The target is a hemerythrin-like domain-containing protein from Sphingobium.

Target sequence: MTDDIFRQHRVMIAAGEDLLATARRTPPARLEEIAQLRVRLAGLAMAHLKAEEETIVRPLMSSGRIDQIPGAAALIAECRAGHGAYSDHVRRWTLPAIDADRAGYAQALSQMLDQLRVMMEREERLLYWPALRLLGATPRETQAG

Starting binder sequence: MDDLLEFIKPLFEDIKEVIKFLIKKSSNGKDSKKDKEIVEEGVKIKVEIKEFAIELIEEEKKQ

Predicted starting complex, target first:
Amino acid sequence: MTDDIFRQHRVMIAAGEDLLATARRTPPARLEEIAQLRVRLAGLAMAHLKAEEETIVRPLMSSGRIDQIPGAAALIAECRAGHGAYSDHVRRWTLPAIDADRAGYAQALSQMLDQLRVMMEREERLLYWPALRLLGATPRETQAG
Amino acid sequence: MDDLLEFIKPLFEDIKEVIKFLIKKSSNGKDSKKDKEIVEEGVKIKVEIKEFAIELIEEEKKQ
């Protein structure tokens, strides 16, 4: 349950790397292969946002404990801005745009993945772990009793 | 406020455009099985996005 948000980060990056490798393929991959991987990544991103909101953000806000994590409100704003970068990338790179400029797409995707990796590491270290400890919702400890 | 709503709207539109692309392509009769699987997955994700957007709107009203 709560360890899903950490695993989802790994899975999302792996899916993004698959998409990047496909975008860089020589000879060029079929556009349908890129489309499949984009749908998968979008689904993973949505599932992750939902889990993050339900597991971390909403409990911190509703419990009033957000002020017990230094800089949590600012970090949550940063995380949402990082999600915006992914959203902006998706909005710009439609399938016709990709077909017209595969190299530009791959470069933009690589840069977006670098940004996501950095943000995901910060989220886990500075928000997820402190929040889970504060809320008392450690999945392994809860299940193992 | 609606930062998350602005974030998920492009994801919804992207999946919608991918589905349109694959449906148009499959009318040519090539790779229709894999394309059909992608469309089915995309439809499921669209429903999940819509449900999540509704949840965000309800949560915003409570604040």

All structures and outcomes are computed, not measured, with each effect inferred by comparing predicted interfaces.

## Step 1

The double mutation p.Leu22Pro and p.Glu59Ser in the binder is predicted to weaken binding greatly. In the parent, here the starting design, Leu22 in helix 1 rests against target Glu32, and Glu59 in helix 2 grazes target Arg58. The variant cannot be placed reliably. Proline may disrupt the helix, although neither mutation is tested alone.

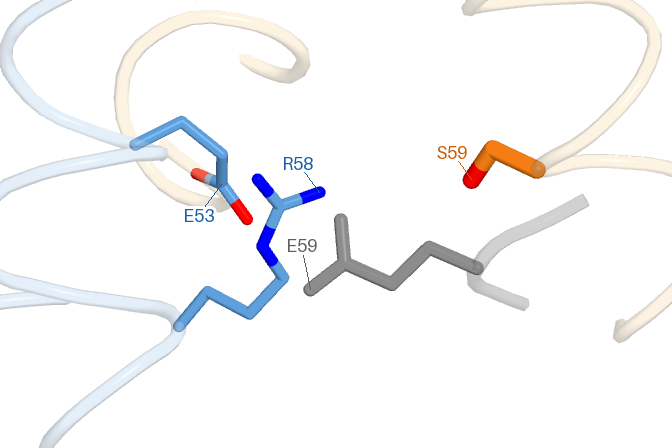
The p.Glu59Ser variant overlaid on the parent's pose near target Glu53 and Arg58, with the old side chain gray, the new orange and target residues blue. Throughout, dashed lines are the polar contacts of just the one model drawn; some don't hold up in repeat predictions, and the text doesn't count them.

## Step 2

Should p.Phe21Tyr and p.Ile38Val be adopted, the target is expected to be held about as tightly. Tyr21 keeps the phenylalanine's contacts with target Leu31 and Leu95 but loses Glu32. In helix 2, Val38 meets target Gln36 as isoleucine does. These conservative changes preserve most of the packing, and the parent stays.

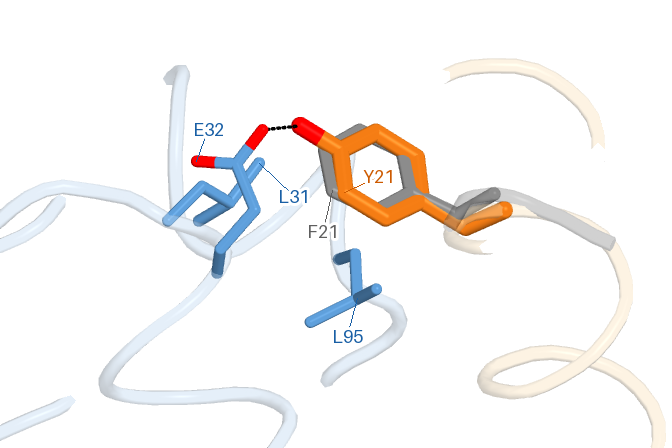
Binder p.Phe21Tyr with target Leu31, Glu32 and Leu95.

## Step 3

Carrying p.Asp31Val and p.Glu59Ile, the binder is essentially unchanged from the parent in predicted binding. Loop position 31 has no stable target contact either way, and Ile59, like glutamate, only brushes target Arg58. A new salt bridge between binder Glu55 and that arginine brings no evident gain. The parent is retained.

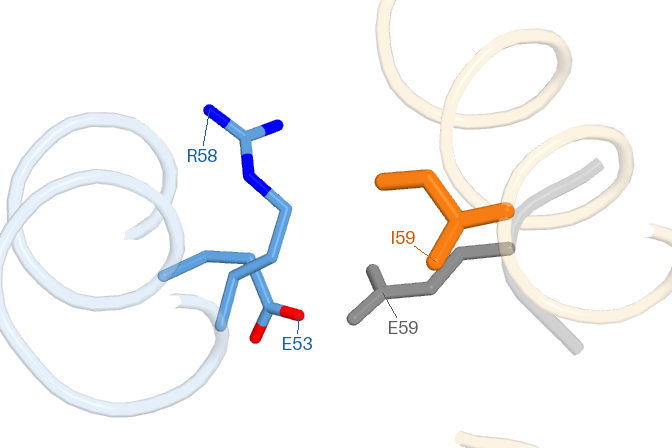
Binder p.Glu59Ile with target Glu53 and Arg58.

## Step 4

The mutation pair p.Asp31Glu and p.Glu41Asp leaves predicted binding much as it is. Position 31 still has no lasting contact, while the shorter Asp41 in helix 2 no longer reaches target Val39. That contact appears dispensable, and neither mutation is kept.

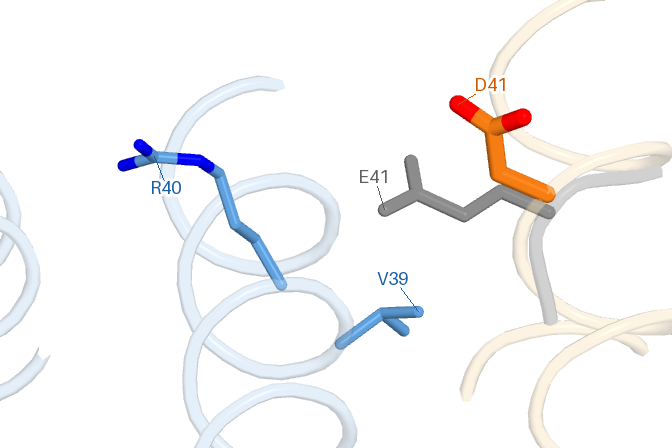
Binder p.Glu41Asp with target Val39 and Arg40.

## Step 5

Should p.Ile8Met and p.Lys25Arg be introduced, the modelled grip on the target stays about the same. Both lie in helix 1. Met8 remains against target Met46, while Arg25 reproduces both the lysine's salt bridge to target Glu32 and its proximity to the like-charged target Arg30. With similar chemistry on offer, the parent stays.

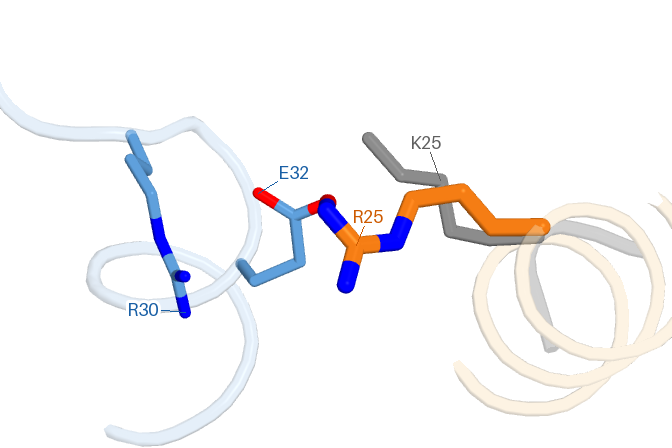
Binder p.Lys25Arg with target Arg30 and Glu32.

## Step 6

Carrying p.Leu22Glu and p.Glu59Ser, the binder is impaired in predicted binding relative to the parent, which is retained. No dependable pose emerges. Replacing Leu22 with an acid beside target Glu32 could cause repulsion, but Ser59 is also present, as in step 1, and its contribution is unresolved.

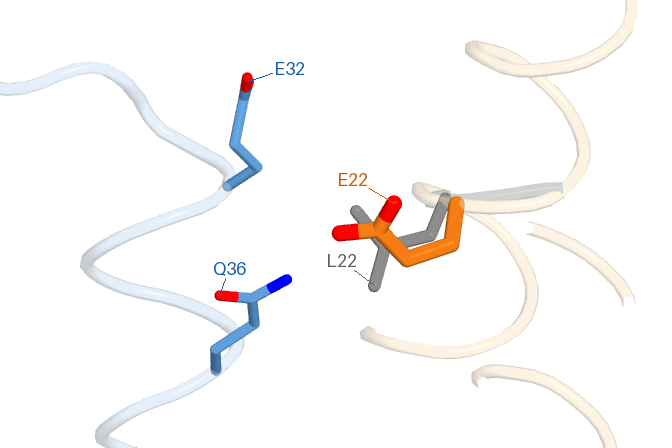
Binder p.Leu22Glu with target Glu32 and Gln36.

## Step 7

The double mutation p.Phe21Leu and p.Ile49Leu strengthens predicted binding. Leu21 retains the hydrophobic contacts with target Leu31 and Leu95 while releasing Glu32. Binder Leu49, in helix 2, stays on target Met46, where binder Glu48 now joins it; binder Ile15 loses target Ala42. The leucines may fit these nonpolar surfaces better, though the contacts do not single out either. This variant becomes the parent.

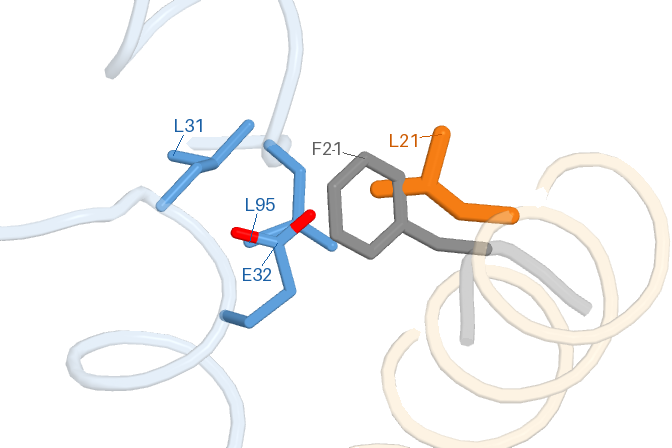
Binder p.Phe21Leu with target Leu31, Glu32 and Leu95.

## Step 8

Should p.Phe52Ala and p.Glu55Ser be adopted, the target is expected to be held far more weakly. In the parent's helix 2, Phe52 lies against target Leu49 and Lys50, whereas Glu55 only skims Lys50. The variant's position is uncertain. Loss of the large ring is the likelier cause, and the parent stands.

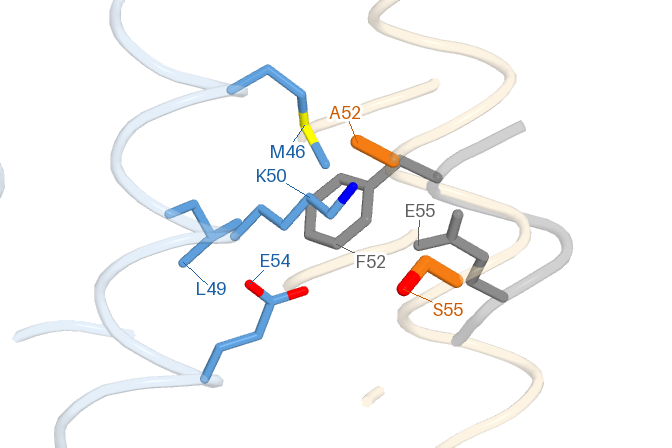
Binder p.Phe52Ala and p.Glu55Ser with target Met46, Leu49, Lys50 and Glu54.

## Step 9

Carrying p.Phe52Leu and p.Leu56Ile, the binder falls below the parent in predicted binding and is set aside. Leu52 loses target Leu49 and scarcely reaches Lys50, while Ile56 gives up a marginal contact with target Arg58. Binder Leu4 also leaves target Glu53, and the salt bridge from binder Lys25 to target Glu32 disappears. Together with step 8, this suggests that position 52 needs bulk.

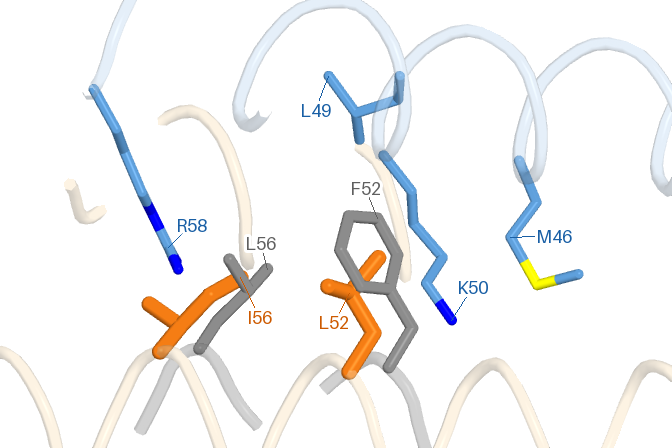
Binder p.Phe52Leu and p.Leu56Ile with target Met46, Leu49, Lys50 and Arg58.

## Step 10

The combination of p.Phe7Ile and p.Leu49Asp sharply weakens predicted binding. The parent's Phe7, in helix 1, nestles among target Ala45, Leu49, His83, Tyr86 and Ser87, and its Leu49 covers target Met46. The variant has no reliable placement. Either removing the ring or putting a charge against methionine could be responsible, and both mutations are dropped.

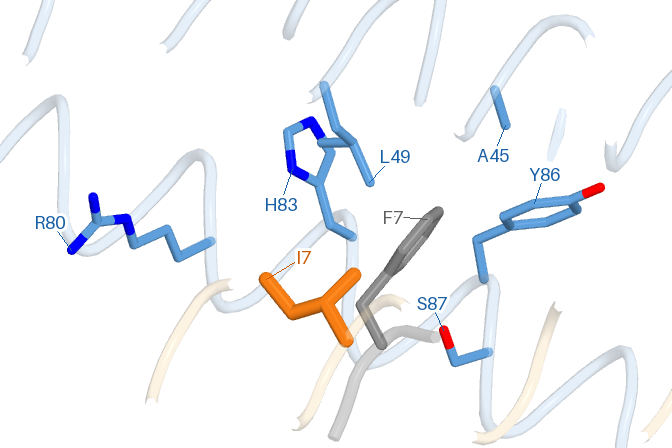
Binder p.Phe7Ile with target Ala45, Leu49, Arg80, His83, Tyr86 and Ser87.

## Step 11

Should p.Met1Tyr and p.Ile45Tyr be introduced, the modelled hold on the target becomes much weaker. The parent's terminal Met1 hardly reaches target Arg80, but Ile45 in helix 2 sits on target Gly43. The variant's pose is unresolved. Packing against glycine implies a close approach, which may leave no room for tyrosine. The parent stays.

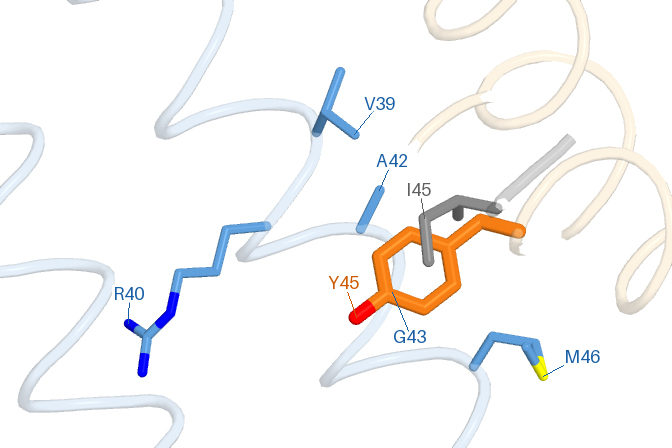
Binder p.Ile45Tyr with target Val39, Arg40, Ala42, Gly43 and Met46.

## Step 12

Carrying p.Leu4Met and p.Asp14Leu in helix 1, the binder improves on the parent in predicted binding and replaces it. Met4 preserves packing with target Leu49, Glu53 and Arg80, adding a backbone-to-backbone hydrogen bond to Arg80. Leu14 trades the aspartate's salt bridge to target Arg38 for packing on Arg38 and Val39, and keeps Val90. This valine-lined patch may suit a nonpolar residue.

Elsewhere, binder Glu6 gains a backbone hydrogen bond with target Arg91, and binder Glu17 engages target Thr94 and the Leu95 backbone, while binder Lys25 stops packing on target Glu32. The gain cannot be assigned to one mutation.

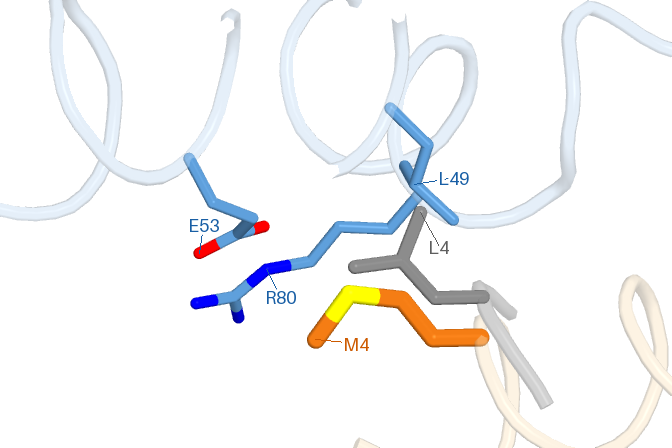
Binder p.Leu4Met with target Leu49, Glu53 and Arg80.

## Step 13

The double mutation p.Lys25Glu and p.Glu41Tyr weakens predicted binding. Glu25 removes the like-charge pairing with target Arg30 but replaces the salt bridge to target Glu32 with acid facing acid. Tyr41 keeps target Val39 and adds packing on Arg40. The charge reversal plausibly outweighs any benefit, and the parent is retained.

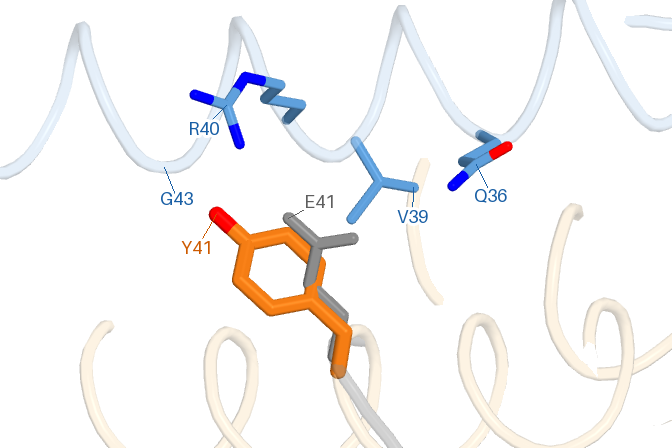
Binder p.Glu41Tyr with target Gln36, Val39, Arg40 and Gly43.

## Step 14

Should p.Leu21Phe and p.Leu22Lys be adopted, the target is expected to be held more weakly. Phe21 adds target Leu31 and Glu32 to the Leu95 contact, and binder Lys25 no longer neighbours target Arg30. Lys22, however, only brushes target Glu32, where leucine packs, and forms no salt bridge. Lost packing at 22 or the returning ring at 21 could explain the decline. The parent stays.

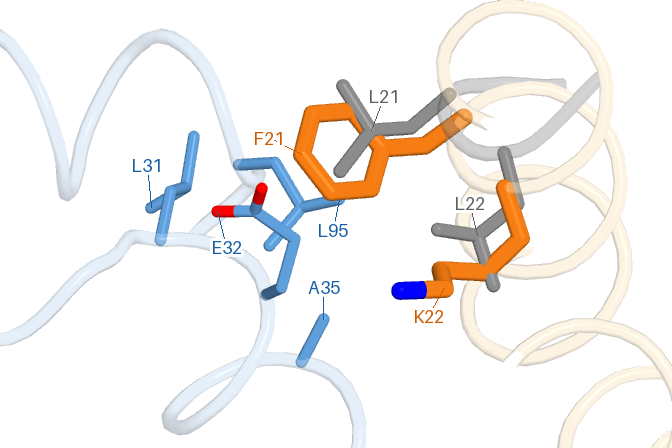
Binder p.Leu21Phe and p.Leu22Lys with target Leu31, Glu32, Ala35 and Leu95.

## Step 15

Carrying p.Val18Thr, p.Gly42Ala and p.Ile45Val, the binder surpasses the parent in predicted binding and succeeds it. Thr18 in helix 1 keeps target Ala35 and Val39, and Val45 keeps target Val39 and Gly43. Ala42 packs on target Val39, which glycine only grazes, and may also stabilize helix 2.

Binder Ile15 gains target Val39 as Glu41 loses it, and binder Leu21 and Ile38 gain target Glu32. Compact side chains may let the helices settle more snugly, but no mutation is isolated.

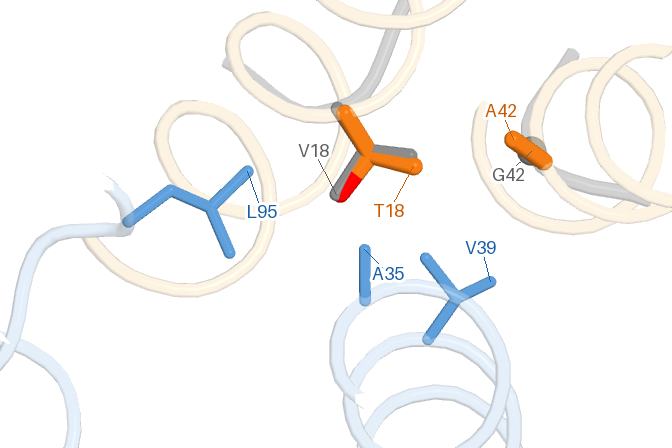
Binder p.Val18Thr and p.Gly42Ala with target Ala35, Val39 and Leu95.

## Step 16

The mutation pair p.Asp31Phe and p.Asp35Asn strengthens predicted binding. Phe31, like the other residues tried there, makes no persistent target contact. Asn35 in helix 2 exchanges a salt bridge with target Arg30 for a hydrogen bond, and binder Lys25 is no longer close to that like charge. The contacts do not clearly explain the gain. Both mutations are kept.

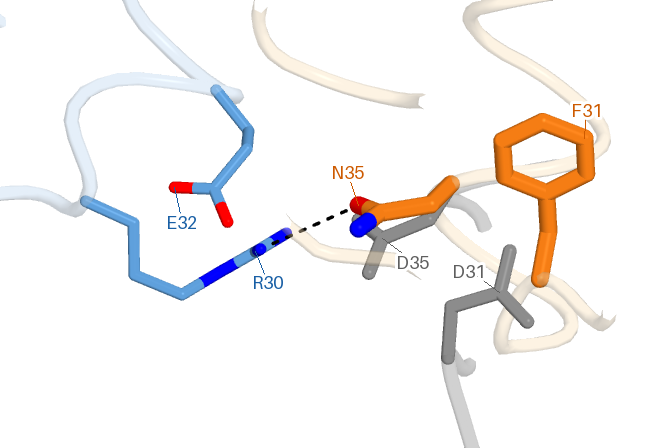
Binder p.Asp35Asn and p.Asp31Phe with target Arg30 and Glu32.

## Final design and target preferences

The best design combines the mutations of steps 7, 12, 15 and 16. Its modelled interface is confident, and its predicted binding is far stronger than that of the starting binder.

Final binder sequence: MDDMLEFIKPLFELIKETIKLLIKKSSNGKFSKKNKEIVEEAVKVKVELKEFAIELIEEEKKQ

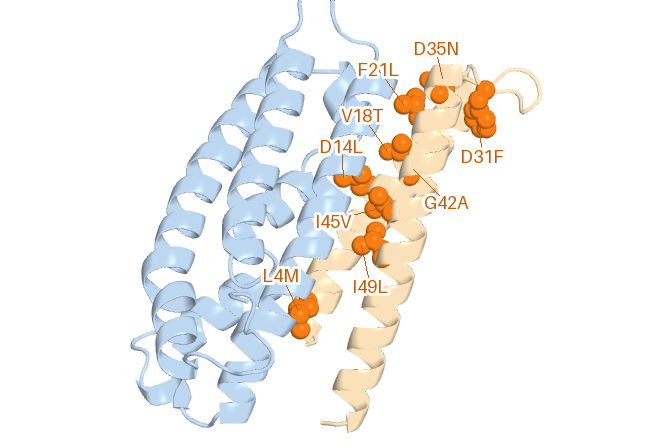
The final complex, with the target pale blue, the binder pale orange and side chains that differ from the start as orange spheres.

The predictions favor a largely nonpolar face across both binder helices, although individual preferences are inferred from combined mutations. Phenylalanine suits position 7, against target Ala45, Leu49 and Tyr86, and position 52, against target Met46, Leu49 and Lys50. Methionine suits position 4 beside target Arg80. Leucine fits at 14 by target Val39 and Val90, at 21 by target Leu31 and Leu95, at 22 by target Glu32, and at 49 by target Met46.

Around target Val39 and Gly43, the predictions favor compact binder residues: Thr18, Ala42 and Val45. At the rim, they favor a basic residue at 25 near target Glu32 and accommodate asparagine at 35 beside target Arg30. They argue against shrinking the rings at 7 and 52, a bulky aromatic at 45, proline or charge at 22, and acids at 25 or 49.